User: The only aromatic residue at this site is a phenylalanine on one of the target's helices. The target is an mRNA interferase from Acrocarpospora, and the binder is a 73-residue minibinder.

Target: MKVQQGEIWFTNLGDPIGTEQGSERPTVIISSDDFNRISRDLVIVVPLTTRDRGWESHIPVSLDQTRLRKPSWAMVQQVRSVSIERFRFPMGRVSNEMVDQIVSMLGRLL

Starting binder: SSKAFFLFYRIFLFLIRQFLSNEDKLPKDISKEIKKFFEDFEKAEKKGEEDLAKVIIAFFKFTDKNWDKLKIQ

Backbone model:
């Protein structure tokens, strides 16, 4: 399975058995294609939420080109690595500008 | 590209420093592994980018598998 930076995937973020309800949510791939190639099956993602908590590290995501059905925010503070085996189904992608905004926010937190 | 690698280096540092600063809240076996990753990182930093990438990728594989035990919040 081949994935690209900016893609949104519905992702199991919980136990690999997948018995935890509410642990599955959309994530945006922010890792570069170079990293994805070197690691083979790992990507770096930022999870999305539909709960607006007003935090600076939560970036609103445009619904254009996505299968997101509700207003969503990228929780940049929750950046993590995941195996692509955790991906369930694709949900479109964010723009390159949106990836840049997420990476810029990461730069402010790091 | 070097920009892409630099982002992963920074994410690695962000996570590992957060885990080390909260090591008393981690299981002892997990905290031992985190300390070993940091030692391996320091050695790899002196050897070059390819060795460093191997340590960072191994760390990310470890955190993927053990995230439930690493989550502080």
């Amino acid at each position: 399975m081949k994935v690209q930076q900016g893609e949104i995937w519905f992702t199991n973020l919980g136990d690999p058995i997948g018995t935890e309800q509410g642990s599955e949510r959309p994530t945006v791939i922010i890792s570069s294609d170079d990293f994805n190639r070197i690691s083979r099956d790992l990507v770096i993602v930022v999870p999305l939420t539909t709960r607006d908590r007003g935090w600076e590290s939560h970036i609103p995501v445009s619904l254009d080109q996505t299968r997101l059905r509700k207003p969503s925010w990228a929780m940049v503070q929750q950046v993590r690595s995941v195996s692509i085996e955790r991906f369930r189904f694709p949900m479109g992608r964010v723009s390159n500008e949106m990836v840049d905004q997420i990476v810029s926010m990461l730069g402010r937190l790091l | 590209s070097s920009k892409a690698f630099f982002l992963f280096y920074r994410i690695f540092l962000f996570l590992i420093r957060q885990f080390l600063s909260n090591e008393d809240k981690l299981p002892k076996d997990i905290s031992k592994e985190i300390k070993k990753f940091f030692e391996d990182f320091e050695k790899a930093e002196k050897k070059g980018e390819e060795d460093l990438a191997k340590v960072i990728i191994a760390f990310f594989k470890f955190t993927d598998k053990n995230w439930d035990k690493l989550k502080i919040q």

How do they fit together?

Advisor: That phenylalanine, Phe35, meets the binder's Phe8 and Phe60. The binder lays its first and third helices across the site. All structures and binding effects here are predicted rather than measured, and each candidate is compared with the best design so far.

User: Estimate whether D64K improves, impairs or maintains binding.

Advisor: It likely impairs it. Asp64, on the binder's third helix, forms salt bridges with target Arg80 and Arg86 and a hydrogen bond to the Ser83 backbone. With lysine, the binder has no reliable placement, plausibly because a positive charge now faces two arginines.

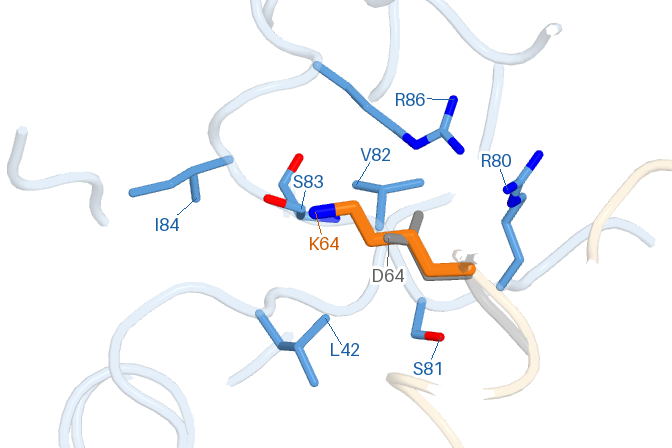
D64K laid onto the earlier design's pose near target Arg80, Ser83 and Arg86, with the old side chain gray, the new one orange and target residues blue. In every panel, a dashed line is a polar contact in that particular model; some don't hold up in repeat predictions, and the text doesn't count them.

User: Does I11F/I57F tend to improve or spoil binding?

Advisor: Neither, in the predictions. On the first helix, Phe11 trades isoleucine's contact with target Leu106 for Ile44 and Arg80, keeping Val79. On the third, Phe57 moves from target Ser39 to Phe35 and Ile38. Packing is lost elsewhere, including binder Leu7 against target Val103, so the larger rings seem merely to redistribute contact.

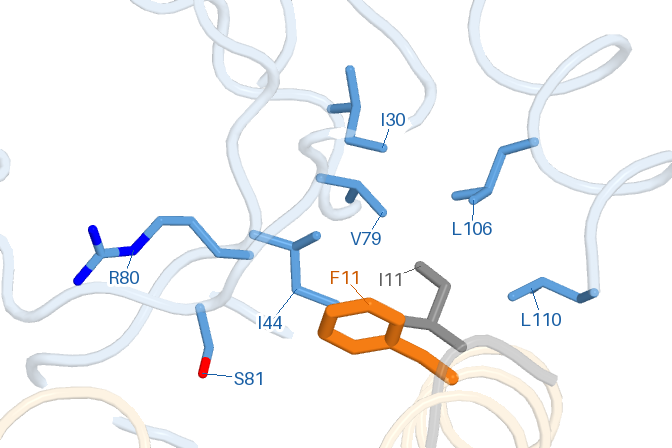
I11F with target Ile44, Val79, Arg80 and Leu106.

User: Suppose someone swaps in R10K/F60L. Is that an upgrade?

Advisor: No, a predicted wash. Arg10, on the first helix, hydrogen-bonds to the backbone of target Gly107 and Leu110. Lysine keeps the Gly107 bond and still rests against Leu110. On the third helix, Leu60 retains target Phe35 and Ser81 while exchanging Ile44 for Leu42. Both edits preserve much of the original chemistry.

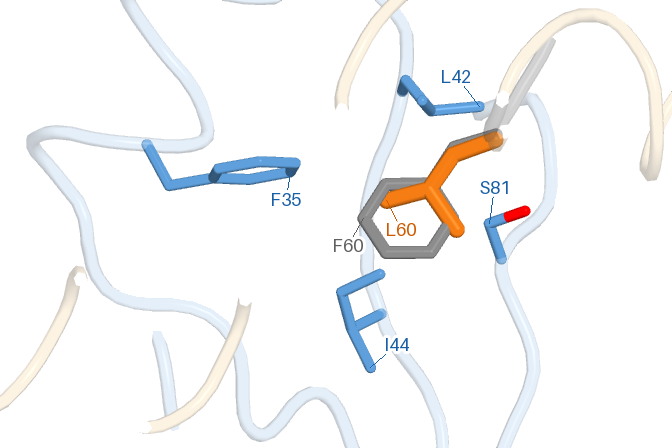
F60L with target Phe35, Leu42, Ile44 and Ser81.

User: Does T63V compromise recognition of the target?

Advisor: No, modelled recognition is unaffected. Valine lacks the hydroxyl that this third-helix threonine uses to bond with target Ser81, and it only grazes that residue. Binder Ile57 also leaves target Ser39. The hydrogen bond appears dispensable.

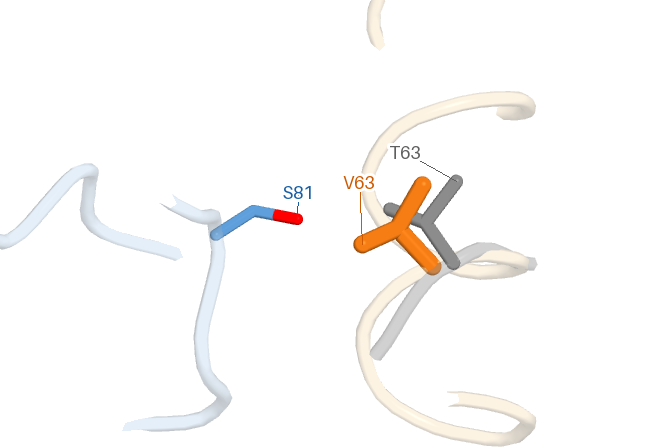
T63V beside target Ser81.

User: Is F60M expected to keep, gain or lose binding?

Advisor: It is likely to keep it. Methionine preserves the binder's contacts with target Phe35 and Ser81, including the backbone hydrogen bond, and reaches Leu42 and Val43 in place of Ile44. As with leucine, this suggests the position can use a sizeable hydrophobic side chain without a ring.

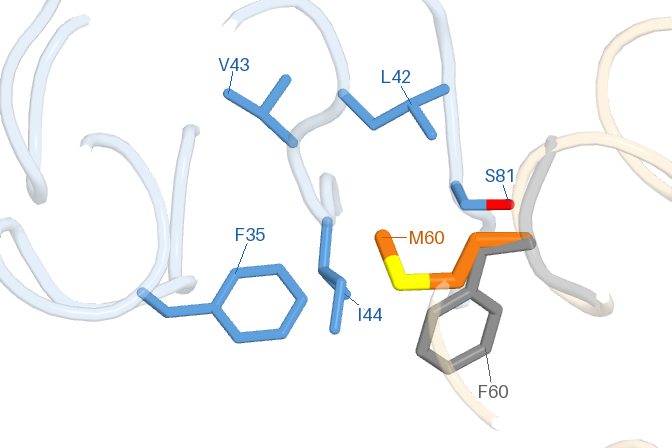
F60M with target Phe35, Leu42, Val43, Ile44 and Ser81.

User: Estimate the effect of L15K/S31A.

Advisor: It likely maintains binding. Leu15, on the first helix, only brushes target Val79, whereas lysine hydrogen-bonds to its backbone. Binder position 31, on the second helix, has no lasting target contact either way. Binder Leu7 also gains target Leu106, and binder Trp67 bonds to the target's Leu13 backbone, yet these additions bring no clear benefit.

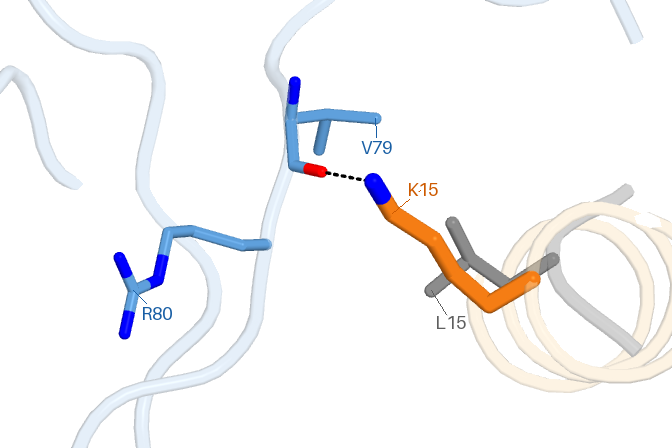
L15K near target Val79 and Arg80.

User: Does R10W tend to help or hurt?

Advisor: It seems to do neither to predicted binding. Tryptophan gives up arginine's hydrogen bonds to the target backbone but still lies against Leu110, while binder Ile11 picks up target Ile44. Either those bonds contribute little or the nonpolar contact offsets their loss.

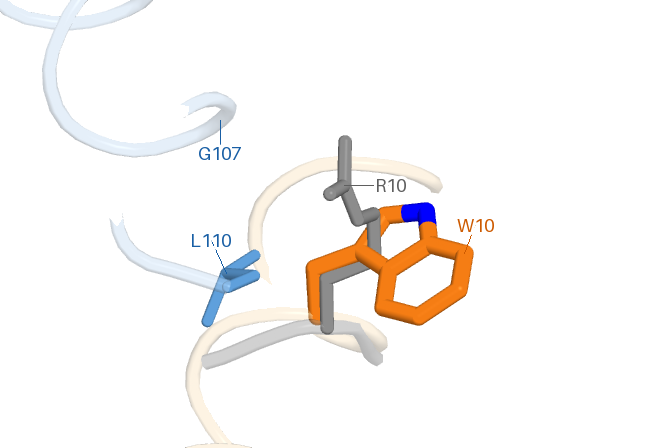
R10W beside target Gly107 and Leu110.

User: Would W67E be an upgrade?

Advisor: No, a predicted downgrade. Trp67, on the third helix, rests against target Arg80, and with glutamate the binder has no dependable pose. An acid near arginine sounds attractive, but the broad ring probably supplies packing that glutamate cannot. The target's nearby Asp15 may also repel it.

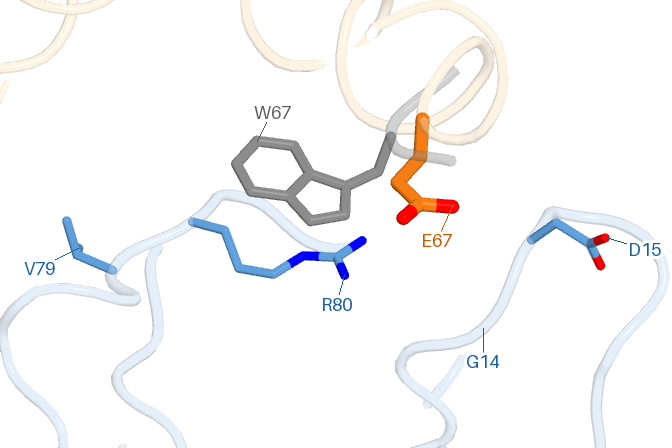
W67E with target Asp15, Val79 and Arg80.

User: Does I11F/D64T compromise recognition?

Advisor: Yes, predicted recognition suffers. The binding arrangement becomes uncertain, so new contacts cannot be assigned. Threonine cannot reproduce the binder's salt bridges from Asp64 to target Arg80 and Arg86. Phe11 is tolerated alongside I57F, which points toward the missing acid, though this pair does not isolate it.

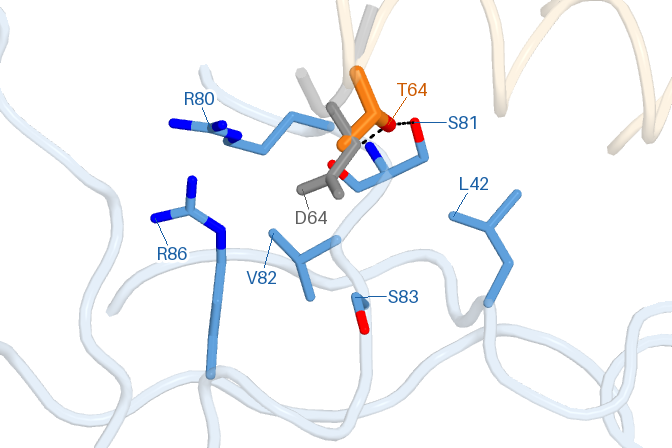
D64T with target Arg80, Ser83 and Arg86.

User: Should I11V keep, gain or lose binding?

Advisor: It is likely to gain binding, and it becomes the best design so far. Binder Ile11 touches target Val79 and Leu106, while valine touches Val79 and Ile44. Binder Leu7 also gains target Ile30. A smaller hydrophobic side chain may let the first helix settle more snugly into this nonpolar patch.

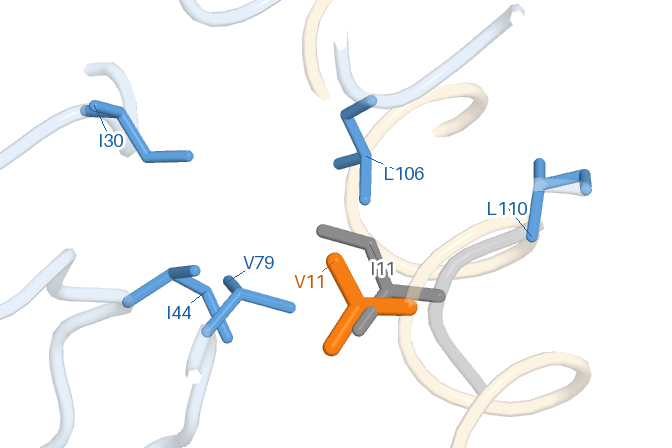
I11V among target Ile30, Ile44, Val79 and Leu106.

User: With Val11 in place, estimate what D68R does.

Advisor: It likely maintains binding. Asp68, on the binder's third helix, sits near the like charge of target Asp15, and arginine turns that into a salt bridge. The pairing may be too exposed to water to matter much. The edit is not carried forward.

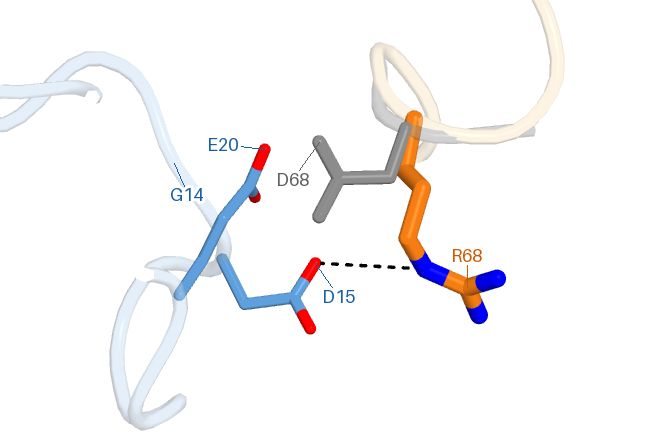
D68R near target Gly14, Asp15 and Glu20.

User: Does A4L/F14I tend to improve or spoil binding?

Advisor: It tends to spoil it in the predictions. Both edits are on the first helix. Ala4 scarcely reaches target Ser32, while leucine meets Asp34 and Phe35. Phe14 covers target Gln77, Val79 and Leu110, whereas isoleucine meets Leu106, Leu109 and Leu110. Losing the ring's reach toward Gln77 and Val79 may be the cost, but either edit could contribute.

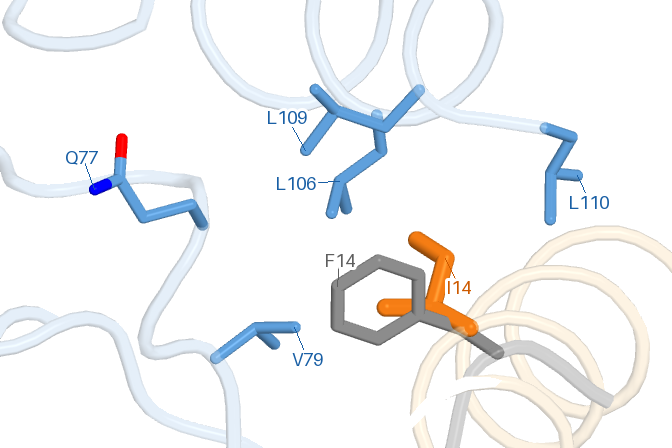
F14I with target Gln77, Val79, Leu106, Leu109 and Leu110.

User: Suppose someone swaps in R10M/I34L. An upgrade?

Advisor: Yes, a large predicted upgrade, and both edits enter the best design so far. Binder Arg10 by now only leans on target Leu110, while methionine meets both Leu106 and Leu110. Binder position 34, on the second helix, has no persistent target contact before or after. The hydrogen bonds from binder Phe60 and Thr63 to target Ser81 disappear.

A flexible nonpolar chain may fit between the leucines in a way that lysine and tryptophan do not. But Leu34 could help through the binder's own fold, so neither edit can take sole credit.

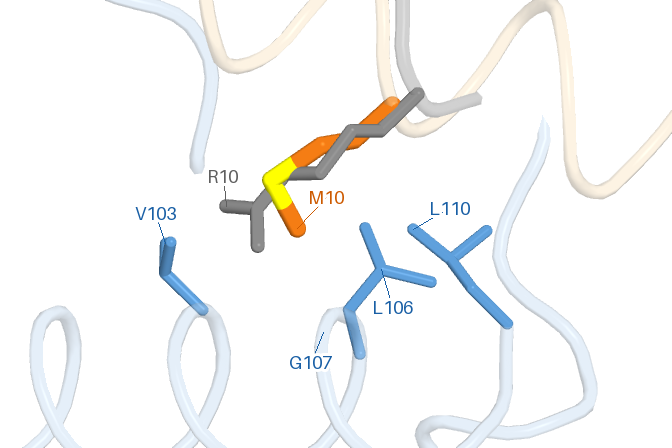
R10M with target Val103, Leu106, Gly107 and Leu110.

User: Does F14I/D64N compromise recognition?

Advisor: Yes, it is predicted to. Binder Ile14 keeps the target's Leu106, Leu109 and Leu110 but loses Gln77 and Val79. Binder Asn64 retains its contacts with target Val82 and Ser83, but the salt bridge to Arg86 becomes a hydrogen bond. Lost coverage and lost charge are both plausible causes.

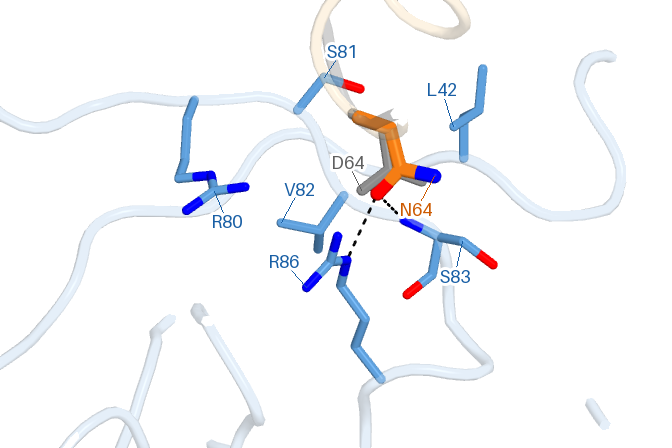
D64N with target Val82, Ser83 and Arg86.

User: Is K61R/I72V expected to keep, gain or lose binding?

Advisor: It is likely to gain, and the pair joins the best design so far. Lys61, on the third helix, hardly touches target Leu42. Arginine packs against it, hydrogen-bonds to the Ser39 backbone and forms a salt bridge with Asp41, despite the target's nearby Arg40. Position 72, in the binder's tail, makes no sustained target contact either way. Arginine's reach and multiple hydrogen-bond donors are the likelier explanation, though the edits are not separated.

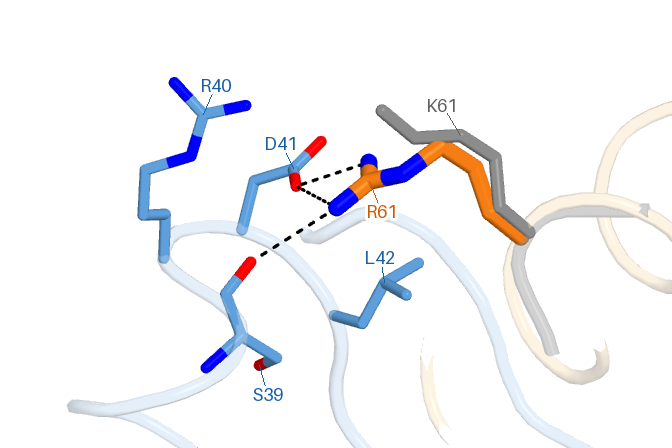
K61R with target Ser39, Arg40, Asp41 and Leu42.

User: Estimate how D24E/W67P affects binding.

Advisor: It likely impairs it. Binder position 24, on the first helix, stays clear of the target with either acid. Pro67 abandons tryptophan's contact with target Arg80 and meets Gly14, while binder Asp64 adds packing against target Leu42 and Ser83. Proline removes the ring and may also distort the helix, making it the stronger suspect.

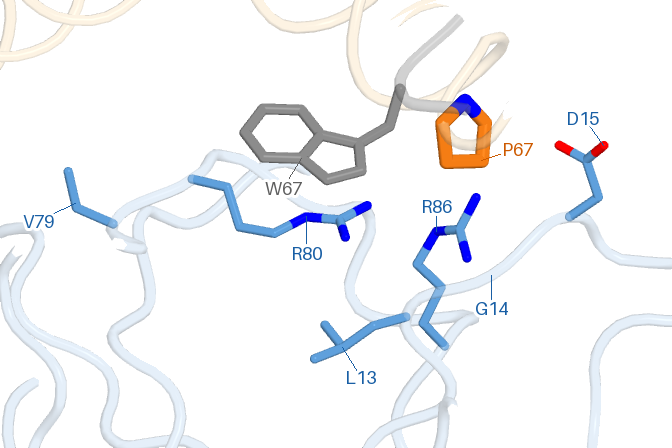
W67P with target Gly14, Asp15 and Arg80.

User: Does L15K on its own tend to improve or spoil binding?

Advisor: Here it tends to spoil predicted binding. Binder Leu15 only skims target Val79 and Arg80, while lysine lies against Val79 and bonds to its backbone. These contacts do not explain the decline. The same edit is neutral alongside S31A in the starting binder, so its effect seems to depend on the surrounding sequence.

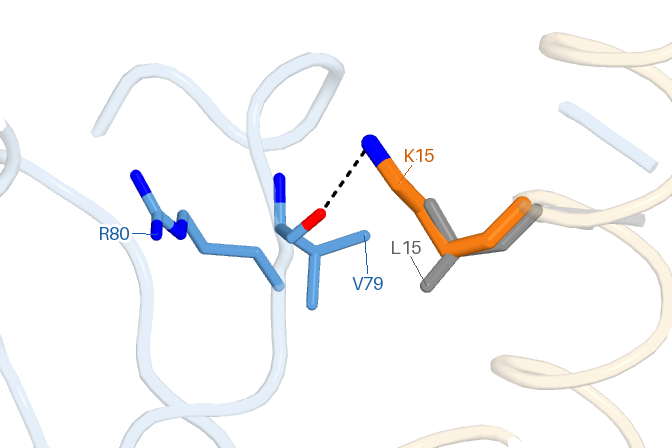
L15K beside target Val79 and Arg80.

User: Would F14L/W67P be an upgrade?

Advisor: No, a predicted downgrade. Binder Leu14 keeps target Leu109 and Leu110 but loses Gln77, Val79 and Leu106. Binder Pro67 leaves target Arg80 for Asp15. Added packing from binder Asp64 and Asp68 apparently does not compensate for removing both rings, although their separate costs are unknown.

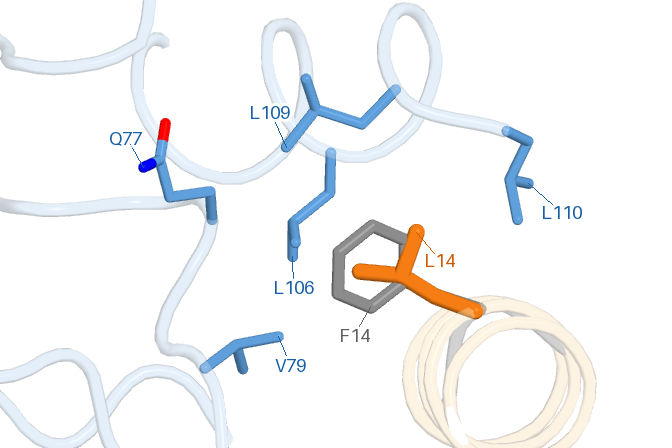
F14L with target Gln77, Val79, Leu106, Leu109 and Leu110.

User: Which design comes out best overall?

Advisor: The one carrying R10M/I11V/I34L/K61R/I72V. It is predicted to bind far better than the starting binder, with a confidently modelled interface.

Final binder: SSKAFFLFYMVFLFLIRQFLSNEDKLPKDISKELKKFFEDFEKAEKKGEEDLAKVIIAFFRFTDKNWDKLKVQ

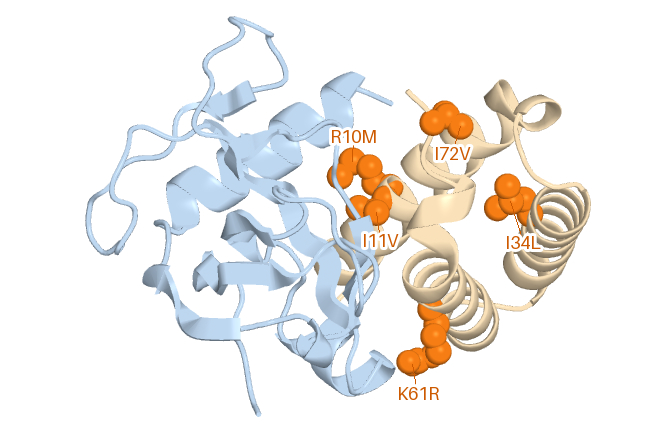
The final complex, with the target pale blue, the binder pale orange and side chains that differ from the start as orange spheres.

User: What does this target want from a binder?

Advisor: The predictions favor a close-fitting nonpolar face on the binder's first helix. That means Leu7 against target Ile30 and Val103, Phe8 against Phe35, and a small valine at 11 against Ile44 and Val79. Methionine at 10, favored together with Leu34, meets the target's Leu106 and Leu110, and Phe14 spans from its Gln77 and Val79 to those leucines.

On the third helix, they favor hydrophobic side chains at 57, by target Ile38 and Ser39, and at 60, where phenylalanine, leucine and methionine all serve against target Phe35. Arg61, favored together with Val72, pairs with target Asp41, Asp64 with target Arg86, and Trp67 covers target Arg80.

They argue against removing the negative charge at binder position 64, replacing the rings at 14 and 67, or putting lysine at 15 in the improved binder, though much of that evidence comes from paired edits. An extra polar contact alone, such as a salt bridge to target Asp15, is no assurance of better predicted binding.